# Side-chain chemistry of a minibinder against a plant leucine-rich repeat protein

A site built from a short strand and its surrounding loops asks a binder to do two things at once: cover exposed hydrophobic side chains, and supply hydrogen bonds to the polar groups that lose water in the process. The site considered here belongs to a leucine-rich repeat-containing N-terminal plant-type domain-containing protein from Mesangiospermae.

Target sequence: MTMRGAKAALCFMAFLWSWTYGNGLLSPKGVNFEVQALMDIKESLVDPHGVLDNWDDDSVDPCSWTMVTCSPESLVIGLGTPSQSLSGTLSPSIGNLTNLQIVLLQNNNITGAIPRDIERLSKLHTLDISNNFFTGEFPPLLAT

Starting binder: QSPLDMFPPMSTEEEFEEAEEELEEIARERGYSEKRIELSLIRLEWRYNQHVGKPFSKKIKLNQ

Modelled complex:
């Protein structure tokens, strides 16, 4: 469809606002908010096998990334595949992935605390962080 | 306030199993939901594993 004039521009701008605004995914740097949260997670992890190498902050959405599963609406609902030899720490930015339902990070070498930010994931129903090196307190308010 | 605060560090599996039974009994007496009891038991096991140097080995279901 080829449109010119103010009416076409208004519809196009409304579409752009709805796409980015309605999903709540726009970050302060003008990138997809879920993309930014996942890039923060990538930066905190140590990835000797390169399984996160296709994670790229220029992406419109993360739905084709390794270890990422999206809903039909292109919202992140799943994170992780087990046994990737990941180490480092889990970023607090996981709490910004508010549509997460499933987190599977079992059988890695992840260290540090479970970030309390995971308590914000109100849709989370499956969490497997078993067989890692997490320390500190288990989040006391998870699923409350 | 938390019933978990009533338990000293557990150094043996027997102590842990006894604490699980006692925690569940206390939680039911206090009127905790089944979900809240399950999460309390997960927190107890996490503490035990940390104390004895074992990795946590369970998948957690948070059915809403």
């Amino acid at each position: 469809m080829t449109m010119r004039g103010a009416k076409a521009a208004l519809c196009f701008m409304a579409f752009l606002w709805s796409w980015t605004y309605g999903n709540g995914l726009l970050s302060p740097k003008g990138v997809n908010f879920e993309v930014q949260a996942l890039m923060d997670i990538k930066e905190s992890l140590v990835d000797p096998h390169g399984v996160l190498d296709n994670w790229d902050d220029d992406s419109v959405d993360p739905c084709s990334w390794t270890m990422v599963t999206c809903s039909p609406e292109s919202l992140v609902i799943g994170l992780g595949t087990p046994s990737q030899s990941l180490s480092g720490t889990l970023s607090p930015s996981i709490g910004n992935l508010t549509n997460l339902q499933i987190v599977l990070l079992q059988n890695n070498n992840i260290t540090g605390a479970i970030p309390r930010d995971i308590e914000r994931l109100s849709k989370l129903h499956t969490l497997d962080i078993s067989n890692n090196f997490f320390t500190g307190e288990f989040p006391p308010l998870l699923a409350t | 306030q938390s019933p978990l605060d009533m338990f000293p560090p557990m150094s043996t599996e027997e102590e842990f199993e006894e604490a699980e039974e006692e925690l569940e009994e206390i939680a039911r007496e206090r009127g905790y939901s089944e979900k809240r009891i399950e999460l309390s038991l997960i927190r107890l096991e996490w503490r035990y594993n940390q104390h004895v140097g074992k990795p946590f080995s369970k998948k957690i279901k948070l059915n809403q």

The 64-residue binder meets the target through its second helix and its C-terminal loop. Residues numbered above 100 belong to the target, and all others named here belong to the binder. Each round mutates the baseline, meaning the best design so far, and is compared with it. All structures and binding effects are computational estimates that await experimental testing.

## The C-terminal loop and the adjoining helix

Round 1 tests K35I+I60L. Lys35, in helix 2, grazes target Ala143, while Ile60, in the loop, pairs its backbone with Leu127 and rests against Leu127 and Phe138. The variant scores far below the baseline and yields no reliable bound structure. Altered branching at position 60 may disturb the packing, although the two mutations cannot be separated.

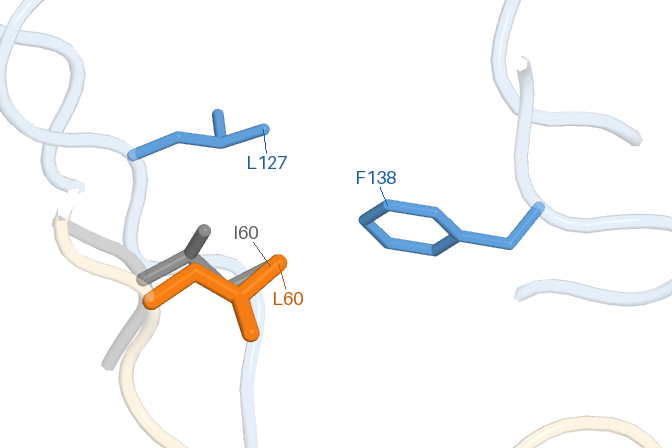
I60L beside target Leu127 and Phe138, with the old side chain in gray, the new one in orange and target residues in blue. Throughout, dashed lines are the polar contacts of just the one model drawn; some don't hold up in repeat predictions, and the text doesn't count them.

Round 2 introduces L39R+L62F. Helical Leu39 lightly touches Leu142 and Ala143. Leu62, in the loop, lies against Leu124, His125, Leu142 and Ala143 and shares a backbone hydrogen bond with His125. The pair is predicted to be deleterious. Phe62 keeps those contacts and adds Leu127, and Arg39 reaches Thr144, but Lys61 now rests on Thr126 without its former hydrogen bond. The ring may shift the loop, or arginine may suit its nonpolar surroundings poorly.

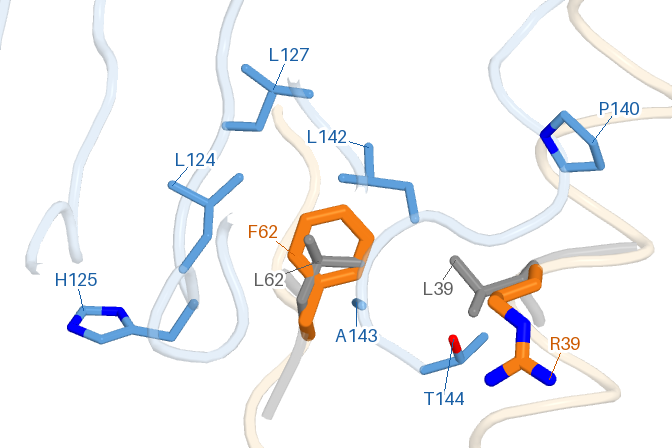
L39R+L62F with target residues including Leu124, His125, Leu127, Leu142 and Thr144.

In round 3, R43F+K59Y replaces helical Arg43, which lies over Phe138 and Pro140, and loop residue Lys59, which lies along Thr126 and Asp128. The predicted effect is strongly deleterious, and the complex cannot be modelled with confidence. Rigid rings may fit poorly where flexible chains lay, and a positive charge near Asp128 is also removed.

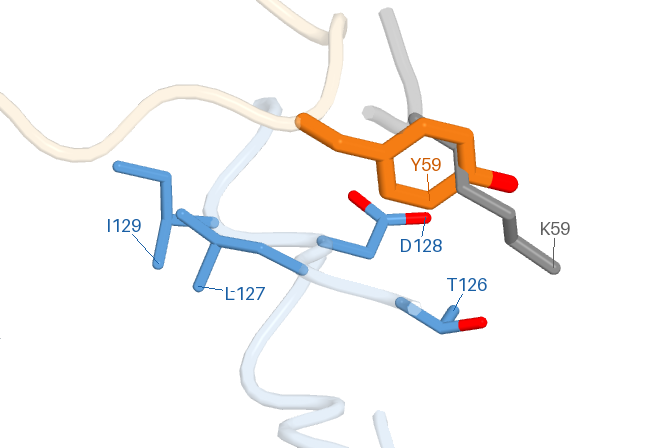
K59Y laid onto the earlier design's pose, with target Thr126 through Ile129.

Round 4 makes the single mutation K58H, at a loop lysine in marginal contact with Asp128 and Ser130. It scores below the baseline. His58 has the same faint contacts, so these do not explain the result, but a mostly uncharged histidine may forfeit longer-range attraction to Asp128.

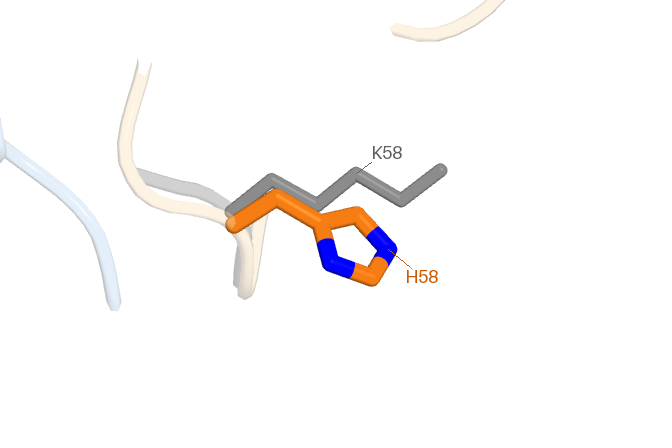
K58H, with no target residue close enough to be drawn.

Round 5 combines F56I+N63Q in the loop. Phe56 forms a backbone hydrogen bond with Asn131, and Asn63 brushes His125. This design falls far below the baseline in score, with no dependable placement on the target. A β-branched residue at position 56 might disfavor the conformation needed to pair with Asn131, though Gln63 could contribute.

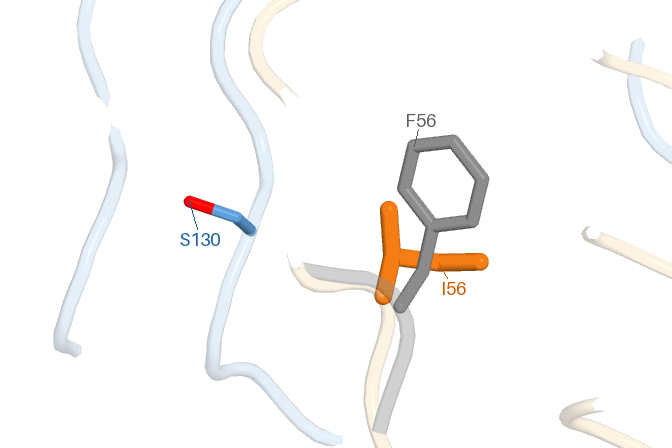
F56I beside target Ser130.

Round 6 applies S57K to a loop serine at the fringe of Ser130 and Asn131. The mutation is predicted to be beneficial and enters the baseline. Lys57 touches the same residues just as lightly, leaving the gain unexplained by contacts. One possibility is that extra positive charge suits a loop passing near Asp128.

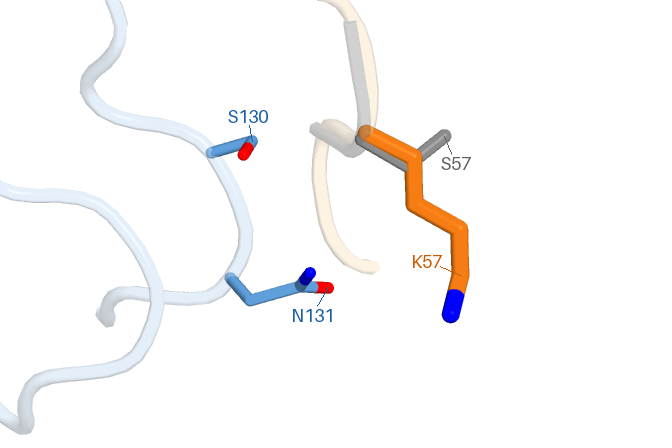
S57K beside target Ser130 and Asn131.

## The Phe138 surface and its polar rim

Round 7 examines R43M+L62N, altering the arginine over Phe138 and Pro140 and the leucine among Leu124, His125, Leu142 and Ala143. The result scores far below the baseline, and its binding mode is uncertain. An amide is probably a poor substitute for leucine on this largely nonpolar patch, but the loss of arginine may matter too.

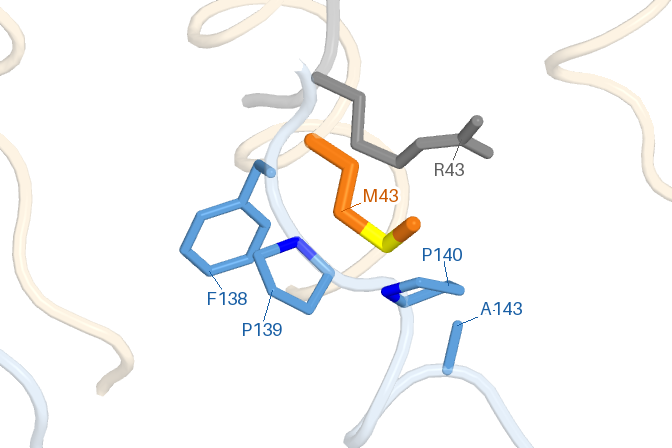
R43M with target Phe138, Pro139, Pro140 and Ala143.

Round 8 makes K58H with Lys57 now alongside. Lys58 still only skims Asp128 and Ser130. The mutation is again predicted to be deleterious, with unchanged contacts. The neighboring lysine apparently does not replace whatever Lys58 provides, whether charge or a preferred loop shape.

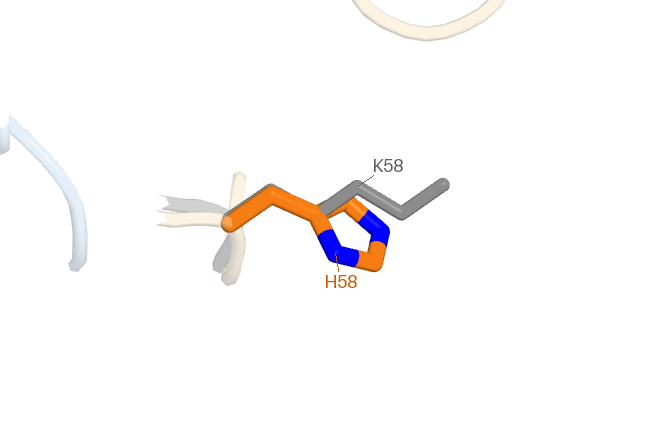
K58H, with no target residue near enough to appear.

Round 9 tests W46Y+I60H. Trp46, in helix 2, contacts Ile114, Ile129, Phe134 and Phe138 and hydrogen-bonds to the Gly136 backbone, while Ile60 sits against Leu127 and Phe138. The combination is predicted to be strongly deleterious, and no credible complex emerges. A smaller ring together with a polar imidazole may leave the hydrophobic surface poorly covered.

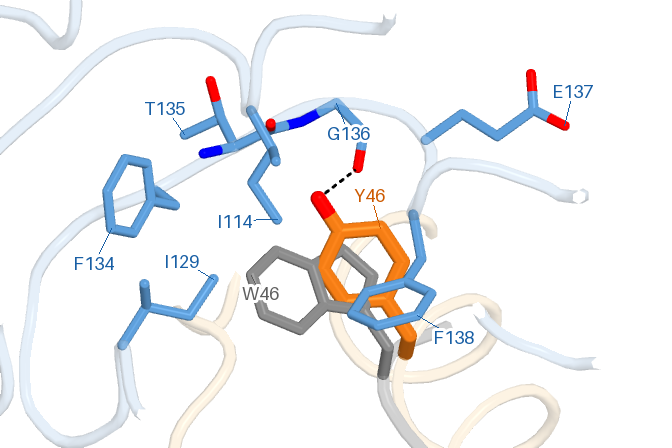
W46Y with target Ile114, Ile129 and Phe134 through Phe138.

In round 10, Q50N+K57S shortens helical Gln50, which bonds to the Phe134 backbone and leans on Thr135, and restores serine where Lys57 grazes Ser130 and Asn131. The variant scores far below the baseline. Asn50 bonds to the Gly136 backbone instead, and Ser57 stays peripheral. Undoing round 6 presumably accounts for some of the loss, and the shorter amide's failure to reach Phe134 may add to it.

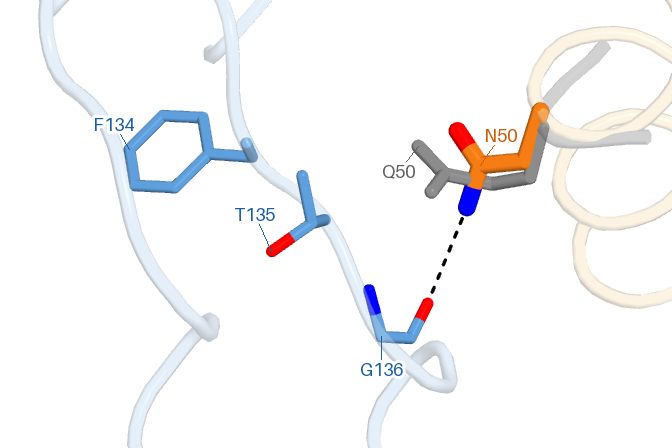
Q50N with target Phe134, Thr135 and Gly136.

Round 11 introduces W46L+K61F, replacing the indole that spans Ile114, Ile129, Phe134 and Phe138 and the loop lysine that hydrogen-bonds to Thr126. A strongly deleterious effect is predicted, without a trustworthy bound model. Leucine offers less surface than tryptophan and no side-chain donor for Gly136, a plausible cause that cannot be separated from the effect of Phe61.

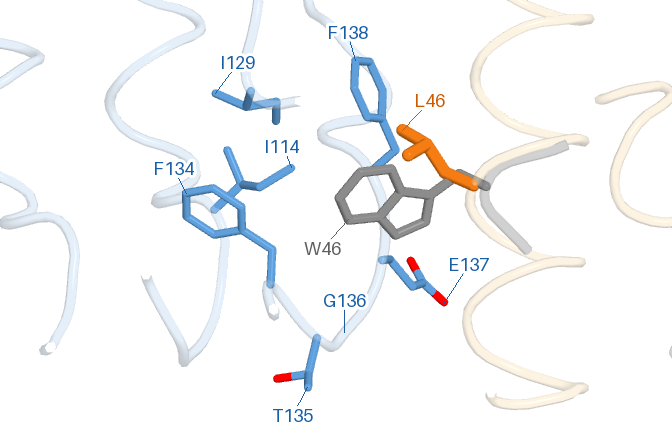
W46L laid onto the earlier design's pose, with target Ile114, Ile129 and Phe134 through Phe138.

## The loop's two ends and the face of helix 2

Round 12 applies Q64S to the terminal glutamine, which rests on His125. The mutation is predicted to be neutral and is not retained. Ser64 makes no persistent contact, suggesting that the glutamine's packing against His125 contributes little in this baseline.

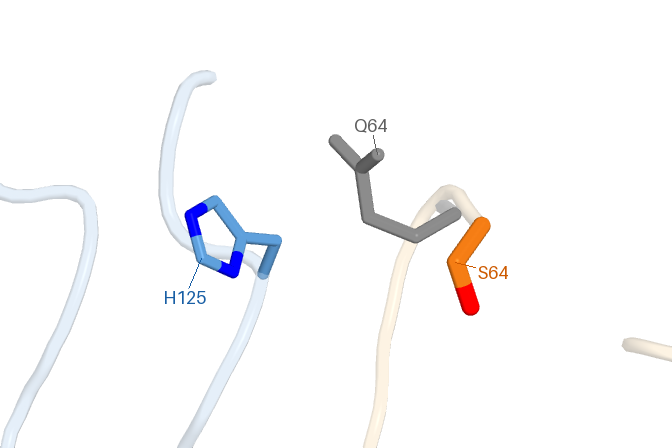
Q64S beside target His125.

Round 13 combines S40T+P55K. Ser40, in helix 2, has no stable contact with the target, and Pro55, in the loop, just reaches Asn131. The design scores above the baseline, and both mutations are carried forward. Lys55 lies against Asn131 and Phe133, whereas Thr40 remains out of contact. Lysine's long aliphatic stem may usefully cover the aromatic ring, although neither mutation is tested alone.

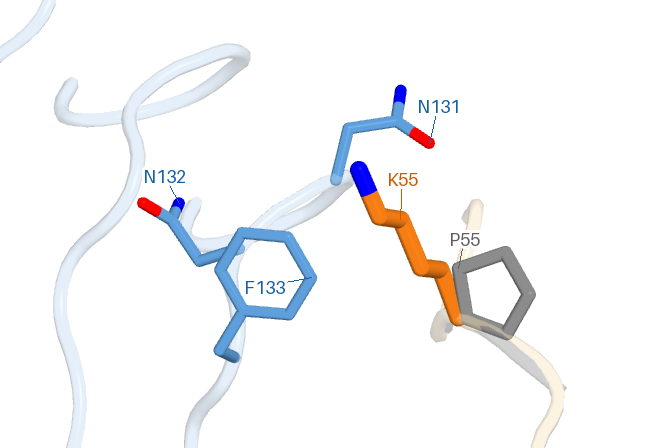
P55K with target Asn131, Asn132 and Phe133.

In round 14, I42Q+R43W changes adjacent helix residues that both touch Phe138, with Arg43 also meeting Pro140. It scores far below the baseline, and the binder cannot be placed reliably. Glutamine may bring unwanted polarity to Phe138, and tryptophan may crowd it. Every replacement of Arg43 so far accompanies a large predicted loss, but always alongside another mutation.

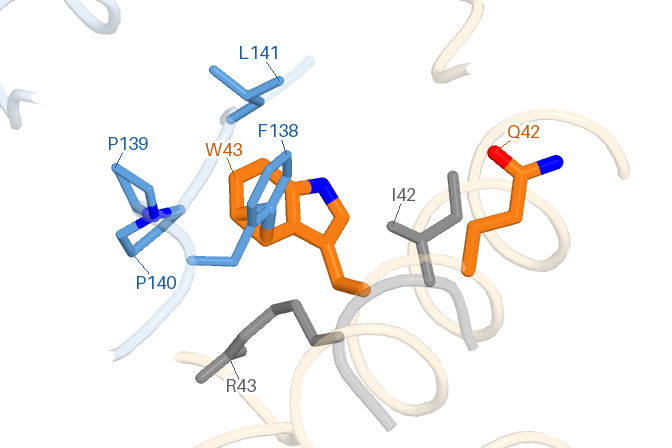
I42Q+R43W with target Phe138 through Leu141.

Round 15 tests F56L+N63S. Phe56 pairs with Asn131 through its backbone, and Asn63 now lightly contacts Leu124 and Ala143. The pair is predicted to be strongly deleterious. Leu56 keeps the backbone bond and Ser63 brushes His125, while Lys61 loses its hydrogen bond to Thr126. These modest changes hardly explain so large a drop. Together with round 5, they suggest that Phe56, Asn63 or both help shape the loop.

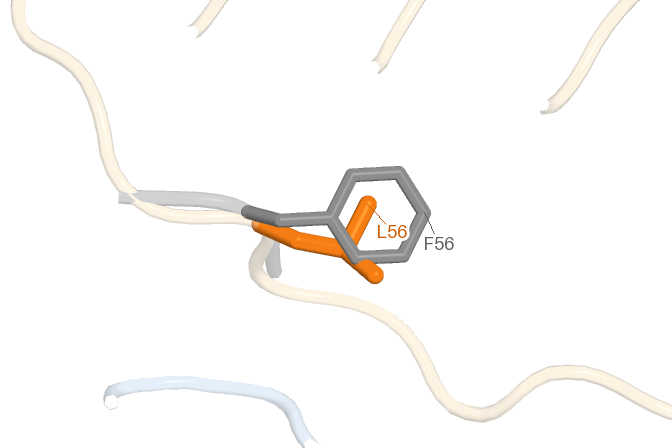
F56L, with no target residue within drawing distance.

Round 16 examines W46Y+N63D, changing the tryptophan that covers the Phe138 surface and bonds to Gly136, and the asparagine bordering Leu124 and Ala143. The variant scores level with the baseline and is not adopted. Tyr46 contacts Ile114, Glu137 and Phe138 and bonds to the Thr135 backbone, while Asp63 grazes His125. Arg47 gains a salt bridge to Glu137, Phe56 meets Ile129, and Gln50 moves its bond from Phe134 to Gly136. These adjustments may offset the smaller ring. Tyrosine is thus tolerable here, which casts suspicion on I60H in round 9, although the backgrounds differ.

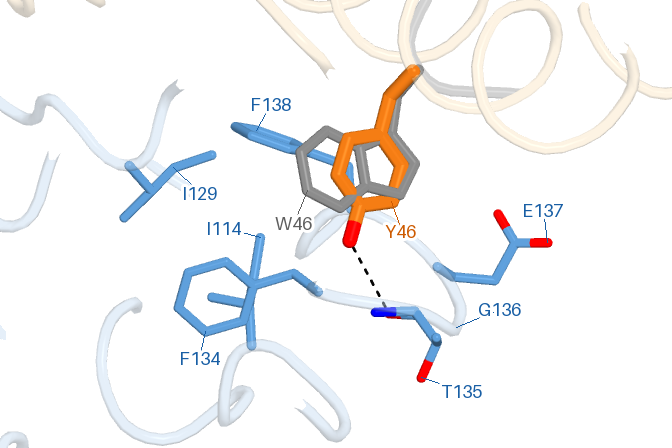
W46Y among target Ile114, Ile129 and Phe134 through Phe138.

## The strand at Thr126 and the helical flank

Round 17 introduces K35Q+K61I. Lys35 has no lasting contact in this baseline, and Lys61 hydrogen-bonds to Thr126. The design scores far above the baseline and replaces it. Ile61 packs against Thr126, Gln35 lightly touches Ala143, and the unmutated Gln64 now rests on Ser122 and bonds to the backbones of Leu121 and Leu124. Isoleucine favors extended conformations and may align the tail with the target strand, though Gln35 could share the credit.

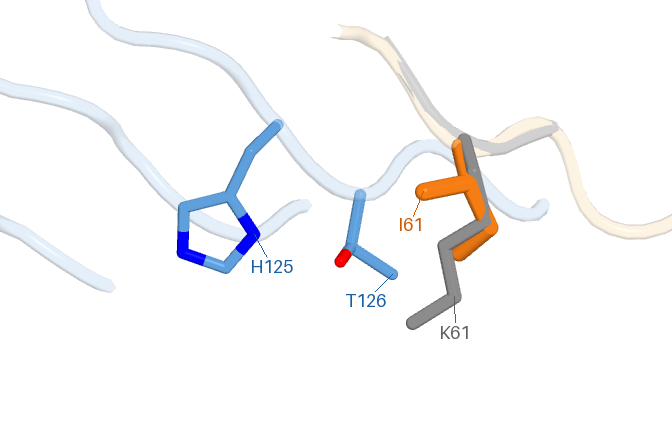
K61I with target His125 and Thr126.

Round 18 applies A27L+N49A to positions in helices 1 and 2, respectively, neither in steady contact with the target. The predicted effect is neutral, and the baseline stands. The new residues also stay clear of the target, which probably explains the tolerance.

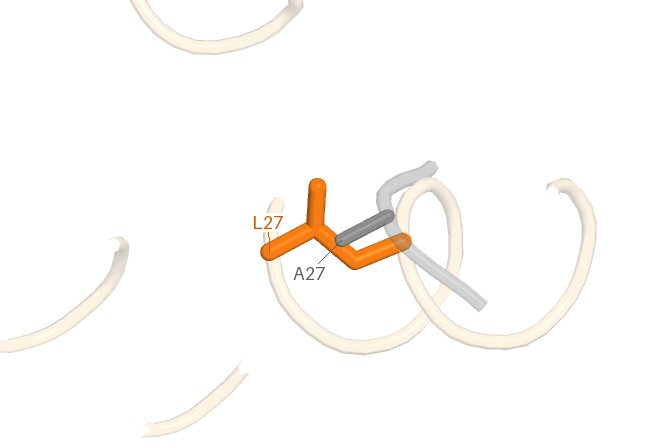
A27L, with no target residue close enough to be shown.

Round 19 tests R36E+I42V in helix 2, where Arg36 makes no persistent contact and Ile42 lies against Phe138. The variant scores below the baseline and is set aside. Val42 still meets Phe138 and Glu36 stays off the target, so the contacts give no clear explanation. Valine may cover the ring less fully, or the charge reversal may be unfavorable in an already glutamate-rich binder.

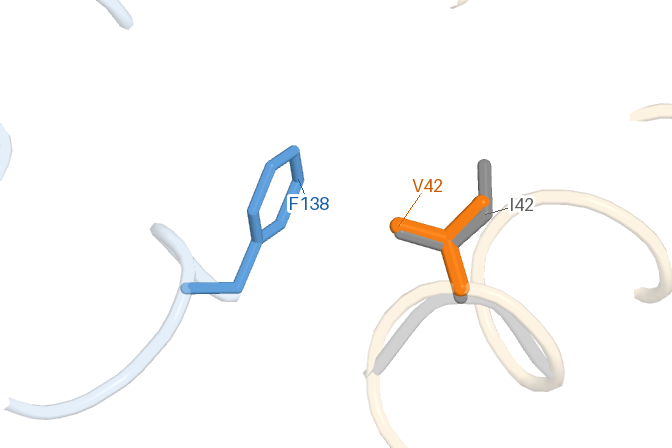
I42V beside target Phe138.

## What the target wants from a binder

The best design overall comes from round 17. It carries K35Q+S40T+P55K+S57K+K61I, scores far above the starting design and has a confidently predicted interface.

Final binder: QSPLDMFPPMSTEEEFEEAEEELEEIARERGYSEQRIELTLIRLEWRYNQHVGKKFKKKIILNQ

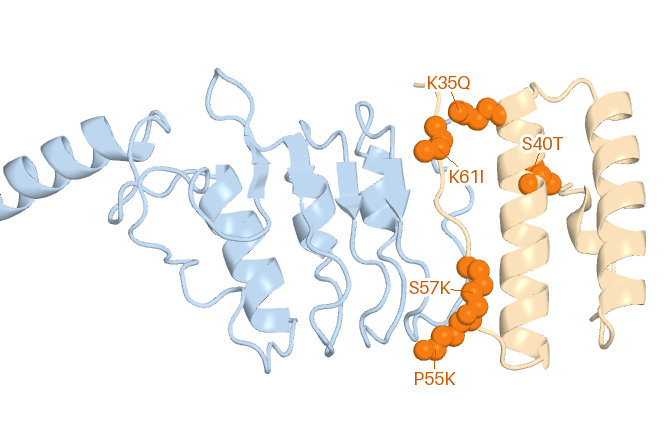
The final complex, with the target in pale blue, the binder in pale orange and side chains that differ from the start as orange spheres.

The predictions favor a helix that covers the hydrophobic surface around target Phe138, with isoleucine at binder position 42, arginine at 43 and an aromatic hydrogen-bond donor at 46. Tryptophan fills that role, and tyrosine matches it in one combination. At position 50, glutamine has the length to reach the Phe134 backbone.

They also favor an extended loop whose backbone pairs with Asn131, Leu127 and His125 through Phe56, Ile60 and Leu62. Its first part suits lysines: Lys55 against Phe133, Lys57 hydrogen-bonded to Asn131 in the final model, and Lys58 and Lys59 near Asp128. Its second part suits aliphatic residues, namely Ile60, Ile61 and Leu62, after which Gln64 can engage the backbone of Leu121 and Leu124.

The predictions disfavor histidine at 58 and, on evidence from paired mutations only, polar residues at 42, 60 or 62, hydrophobic replacements for Arg43, aliphatic replacements for Trp46 or Phe56, and a shorter amide at 50. Even I60L, L62F and I42V occur in variants with weaker predicted binding, so side-chain shape probably matters here as well as hydrophobicity.